User: My starting design is a 94-residue minibinder against small ribosomal subunit protein bS6 from Chloroflexota. How does it sit?

Target: MREYEVVVIVQPDLDDTAFADVVGRISGWIKDSGGEVSKTDVWGKRQLAYPIRKYNEGQYFLMNVKMAPTFGTELDRNLRFLEPVIRYMLVAK

Binder: SKRKRRMRELRRNIDELIEAAETGRPIRTYTKLLEELKEDLKKNIDKFIDETEKEKDLEKKALKILGILMEAYNILTKEQIKRLKELAKEVFSQ

The two are predicted to dock like this:
Amino acid sequence: MREYEVVVIVQPDLDDTAFADVVGRISGWIKDSGGEVSKTDVWGKRQLAYPIRKYNEGQYFLMNVKMAPTFGTELDRNLRFLEPVIRYMLVAK
Amino acid sequence: SKRKRRMRELRRNIDELIEAAETGRPIRTYTKLLEELKEDLKKNIDKFIDETEKEKDLEKKALKILGILMEAYNILTKEQIKRLKELAKEVFSQ
Repeated sequence: MREYEVVVIVQPDLDDTAFADVVGRISGWIKDSGGEVSKTDVWGKRQLAYPIRKYNEGQYFLMNVKMAPTFGTELDRNLRFLEPVIRYMLVAK
Repeated sequence: SKRKRRMRELRRNIDELIEAAETGRPIRTYTKLLEELKEDLKKNIDKFIDETEKEKDLEKKALKILGILMEAYNILTKEQIKRLKELAKEVFSQ
């Protein structure tokens, strides 16, 4: 297991329930892989430096996670197909 | 405080992306960005850096730096990396 930070930006028009569902799905994938989520830090709605899909804002959150490095590829794929996610970054610590 | 924690998290991620840009080390990033918009991003990187320099709010400035790096770290010129590194120093020296 290795520690990562996951920075995720989701579309700005999610209500609190839909936003929580996105966070919960990502947490679930990591936990189902045998990893753990030690922290979720919601930054809130922030201006984008460059518009994505005509959005000028996004909802940001960061997770501190432990997961197998080999799970990174599957997490990548799952995030790409999670419709509300417009951008993400996975950074090894 | 929550703001101080966010600024430390921003600093760490910005530093990691700057190092990746300087060394050519890949980072797992993804943006749902149309291919034709990637060319516009490349043409406008200096404009986005200029807009970042004008930003007065330190947290907003850090977020703009992060956004440029997340999109462009692997296509930045040496001069663009230098500009972003100096802006990051300015933001996190407080």

Reply: The binder's first and third helices lie across the target's sheet, around Trp43 and Met89. A short binder strand and its flanking loops pair with the backbone of target Ile86, Tyr88 and Leu90, while the second helix meets the target loop carrying Tyr50. All structures and binding outcomes here come from prediction, not measurement.

User: What does Arg28Pro do to the binder?

Reply: Arg28, just before the binder's strand, hydrogen-bonds to target Gly72 and Thr73 and pairs backbones with Leu90. The swap is predicted to be deleterious, so the starting design remains the current lead. The variant cannot be placed reliably, but proline lacks both arginine's polar side chain and a backbone NH, which may undo those bonds.

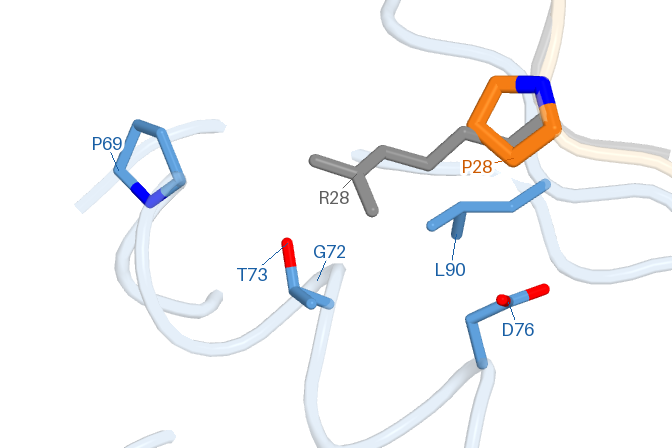
Arg28Pro near target Gly72, Thr73 and Leu90, with the old side chain gray, the new one orange and target residues blue. Throughout, dashed lines are the polar contacts of just the one model drawn; only those that persist from model to model count as bonds in the text.

User: And Leu63Ile?

Reply: Leu63, in the third helix, rests against target Trp43, Arg46 and Tyr60. The modelled interface improves, and this becomes the current lead. Isoleucine keeps Arg46 and Tyr60, while binder Leu66 takes up contact with Trp43. Branching nearer the backbone may let these neighbors fit together better.

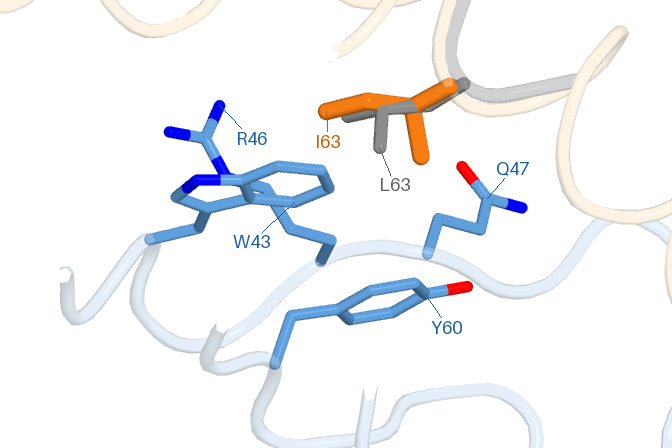
Leu63Ile beside target Trp43, Arg46 and Tyr60.

User: What about Asn13Ser together with Met70Leu?

Reply: Asn13, in the first helix, hydrogen-bonds to target Glu5 and touches Met89. Met70, in the third, reaches target Val7, Ile9 and Arg87 through Met89. The pair is predicted to diminish binding sharply and is dropped. No dependable arrangement emerges. Both replacements may fall short of their partners, but their effects cannot be separated.

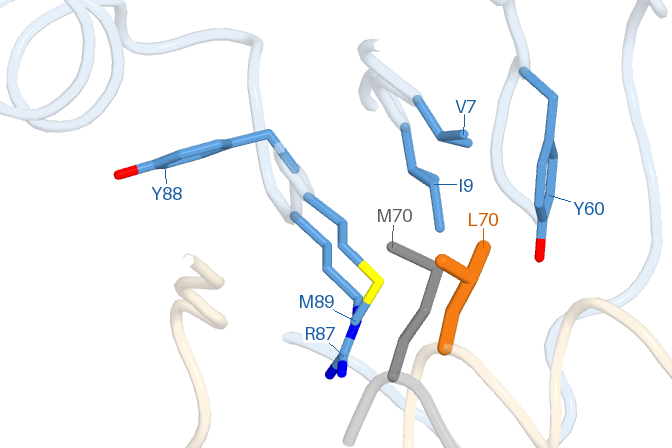
Met70Leu among target Val7, Ile9, Arg87 and Met89.

User: How does Glu9Asn fare?

Reply: Glu9, in the first helix, forms a salt bridge with target Lys39 and a hydrogen bond with Trp43, but sits near negatively charged Asp41. The swap is predicted to be neutral and is not kept. Asparagine lies against target Trp43 and Leu62; relief from repulsion may offset the lost bonds.

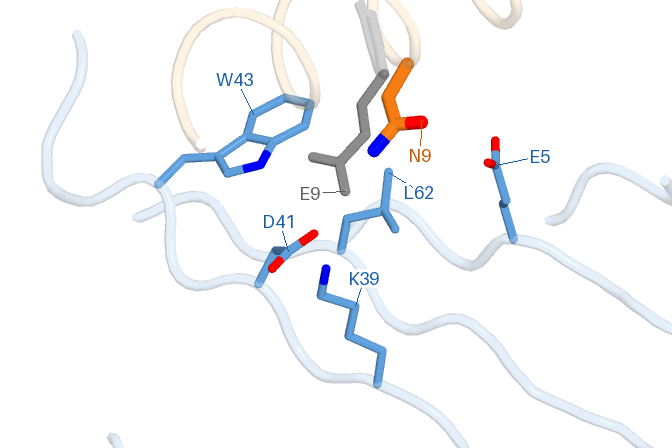
Glu9Asn with target Lys39, Asp41 and Trp43.

User: What happens with Glu9Gln plus Leu37Phe?

Reply: Glu9 has those same partners, and the backbone of Leu37, in the second helix, hydrogen-bonds to target Tyr50. This round is predicted to boost binding, and both swaps enter the current lead. Gln9 hydrogen-bonds to target Asp41 and Trp43, while Phe37 finds no consistent partner. Turning repulsion into a hydrogen bond plausibly helps, though neither swap is tested alone.

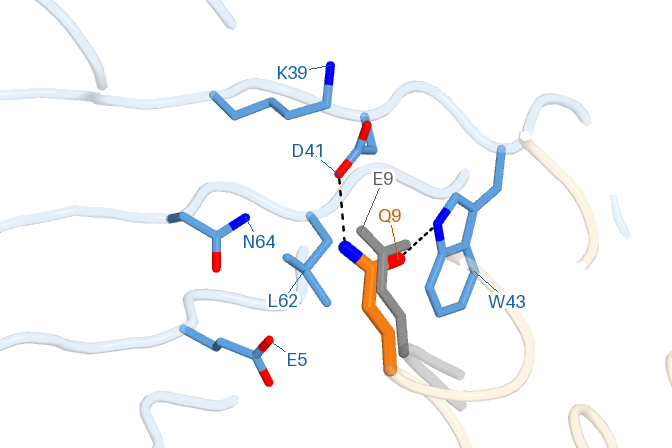
Glu9Gln with target Asp41, Trp43 and Leu62.

User: And Leu66Ala?

Reply: Leu66, in the third helix, now only grazes target Trp43 and Met89. With alanine, the modelled interface deteriorates severely, so leucine stays. There is no trustworthy placement to inspect. Such light contacts hardly explain the loss; leucine may support the binder's own fold.

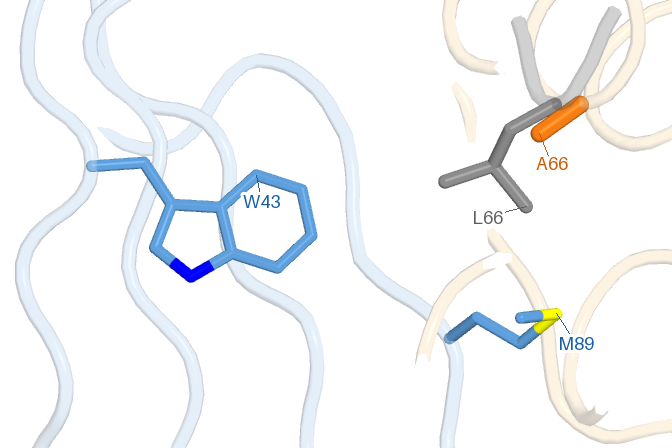
Leu66Ala near target Trp43 and Met89.

User: What about Gln9Ala with Leu41Lys?

Reply: Gln9 bonds to target Asp41 and Trp43, and binder Leu41, in the second helix, leans on target Tyr50. The combination is predicted to be neutral, leaving the current lead in place. Ala9 still touches Trp43, and Lys41 keeps the Tyr50 contact while adding a hydrogen bond from its backbone. Either glutamine's bonds matter little or the swaps compensate for each other.

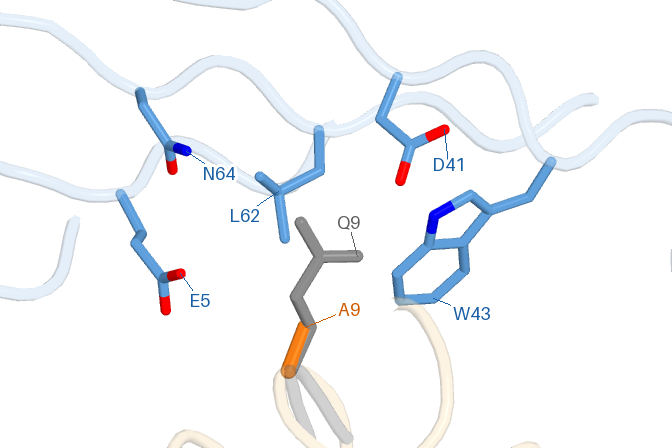
Gln9Ala beside target Asp41 and Trp43.

User: What does Thr29Leu do?

Reply: Thr29, on the binder's strand, touches target Met89. Leucine is predicted to diminish binding and is set aside. It still meets Met89, but binder Thr31 loses its contact with target Ile52 and its bond to Arg87. Threonine's beta branching, which suits strands, may hold this segment in position.

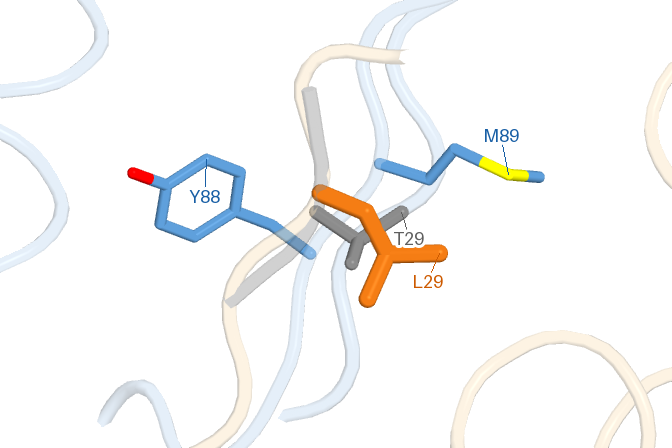
Thr29Leu alongside target Tyr88 and Met89.

User: And Leu10Phe?

Reply: Leu10, in the first helix, sits against target Trp43. The swap is predicted to be strongly deleterious, so Leu10 remains. Phenylalanine also touches Trp43, but binder Arg5 loses its packing against target Lys39 and Asp41, and binder Gln9 loses its Asp41 bond. The larger ring probably nudges the helix out of place.

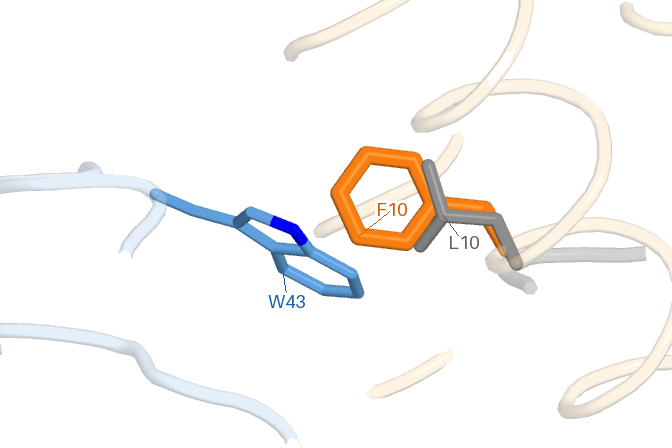
Leu10Phe against target Trp43.

User: How about Tyr30Glu?

Reply: Tyr30, on the binder's strand, lies against target Arg80 and Tyr88, pairing backbones with the latter. The modelled interface holds about level, and tyrosine stays. Glutamate preserves the pairing and forms a salt bridge with Arg80, perhaps making up for the missing ring.

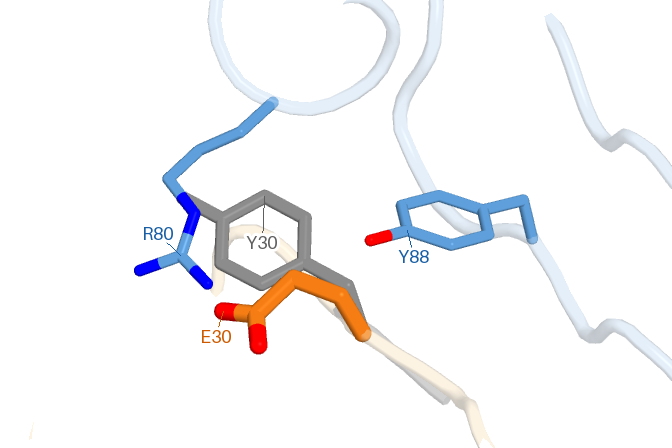
Tyr30Glu with target Arg80 and Tyr88.

User: What comes of Lys64Tyr?

Reply: Lys64, in the third helix, touches target Ala49. Predicted binding is about unchanged, and the swap is not adopted. Tyrosine reaches both Leu48 and Ala49 on the target, but extra coverage of this loop seems to add little.

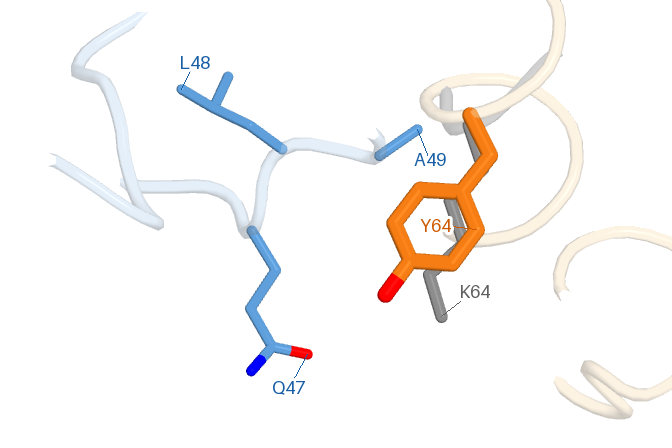
Lys64Tyr near target Gln47, Leu48 and Ala49.

User: And Tyr30Gln?

Reply: Tyr30 again starts against target Arg80 and Tyr88. This swap is predicted to be neutral, so the current lead stands. Glutamine retains both contacts and the backbone pairing, suggesting that an aromatic ring is optional here.

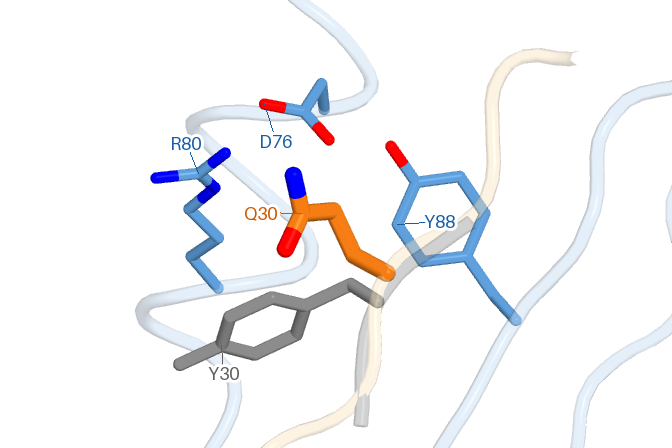
Tyr30Gln with target Asp76, Arg80 and Tyr88.

User: What about Thr29Ser?

Reply: Thr29 contacts target Met89 from the strand. The modelled interface deteriorates, and threonine is retained. Serine still touches Met89, while contact with target Ile52 passes from binder Thr31 to Leu33. Serine and leucine both lack beta branching, so shape may matter more than size or a hydroxyl.

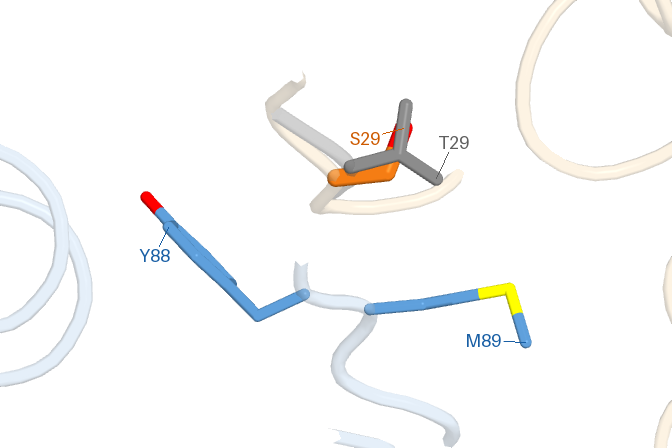
Thr29Ser alongside target Tyr88 and Met89.

User: How does Glu71Asp fare?

Reply: In the current lead, Glu71 on the third helix only brushes target Arg87. The swap is predicted to be highly beneficial and is carried forward. Aspartate forms a salt bridge with Arg87, and both touches and hydrogen-bonds to target Tyr50. The shorter side chain likely holds the same charge where it can engage both partners, with less flexibility to lose.

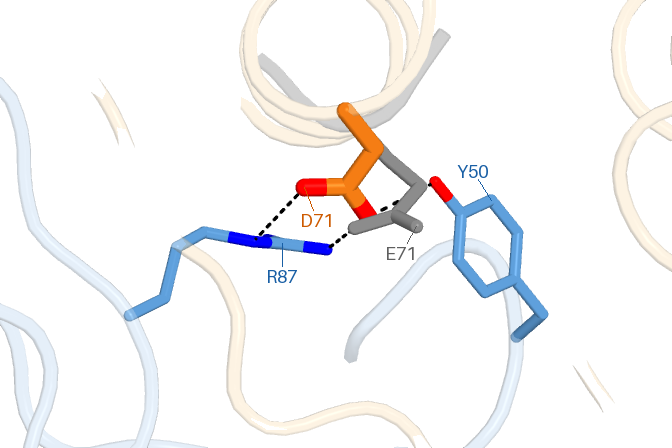
Glu71Asp with target Tyr50 and Arg87.

User: And Met70Phe?

Reply: Met70 now rests on target Arg87, Tyr88 and Met89. Phenylalanine is predicted to diminish binding, so methionine stays. The ring additionally reaches target Val7 and Ile9, but binder Thr29 and Thr31 lose hydrogen bonds to target Tyr88 and Arg87, respectively. Its rigid bulk may disturb the adjacent strand.

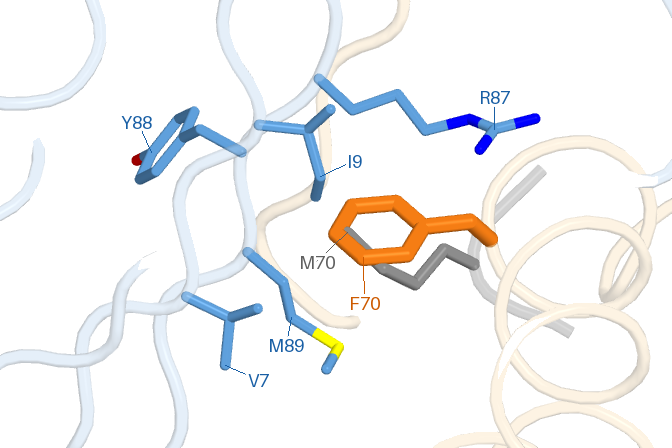
Met70Phe among target Val7, Ile9, Arg87, Tyr88 and Met89.

User: What does Tyr30Thr do?

Reply: Tyr30 still contacts target Arg80 and pairs with Tyr88. The round is predicted to be neutral, and the current lead is unchanged. Threonine keeps the pairing, touches target Arg87 and adds a bond to the Tyr88 backbone, while binder Thr31 loses its Arg87 bond. The backbone pairing, shared by every variant here, seems to be what counts.

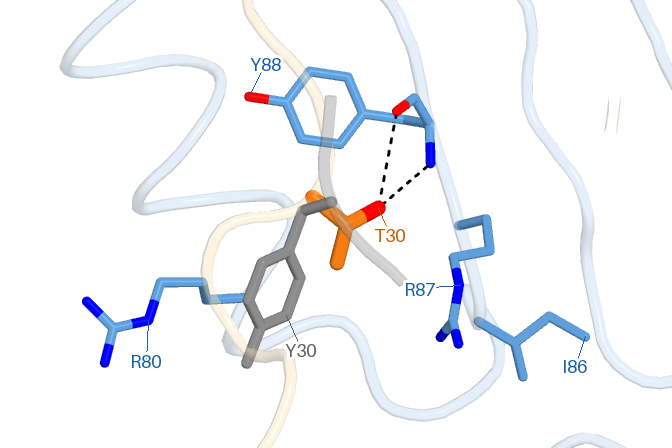
Tyr30Thr near target Arg80, Arg87 and Tyr88.

User: Which design ranks best overall?

Reply: The one carrying Glu9Gln, Leu37Phe, Leu63Ile and Glu71Asp. Its interface is modelled with confidence and ranks far above the start. In this complex, binder Phe37 also touches target Tyr50.

Sequence: SKRKRRMRQLRRNIDELIEAAETGRPIRTYTKLLEEFKEDLKKNIDKFIDETEKEKDLEKKAIKILGILMDAYNILTKEQIKRLKELAKEVFSQ

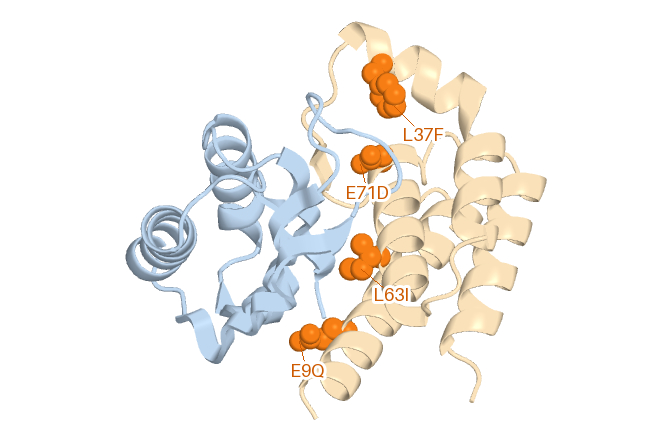
The whole final complex, with the target pale blue, the binder pale orange and side chains that differ from the start as orange spheres.

User: So what does this target want from a binder?

Reply: The predictions favor a strand paired along target Ile86 to Leu90, with arginine rather than proline at binder position 28 and beta-branched threonine rather than leucine or serine at 29. Position 30 tolerates tyrosine, glutamate, glutamine or threonine.

Over target Trp43 and Met89, they favor closely sized hydrophobic side chains: binder Leu10, Ile63, Leu66 and Met70. Around target Tyr50 and Arg87, they favor a short acid, binder Asp71, which gives the largest predicted gain of any single swap. Binder Gln9 with Phe37 is favored as a pair, although position 9 appears tolerant, as does 64.

They disfavor trimming binder Leu66 to alanine, despite its faint target contact, and putting phenylalanine at 10 or 70, even where the ring touches more of the target.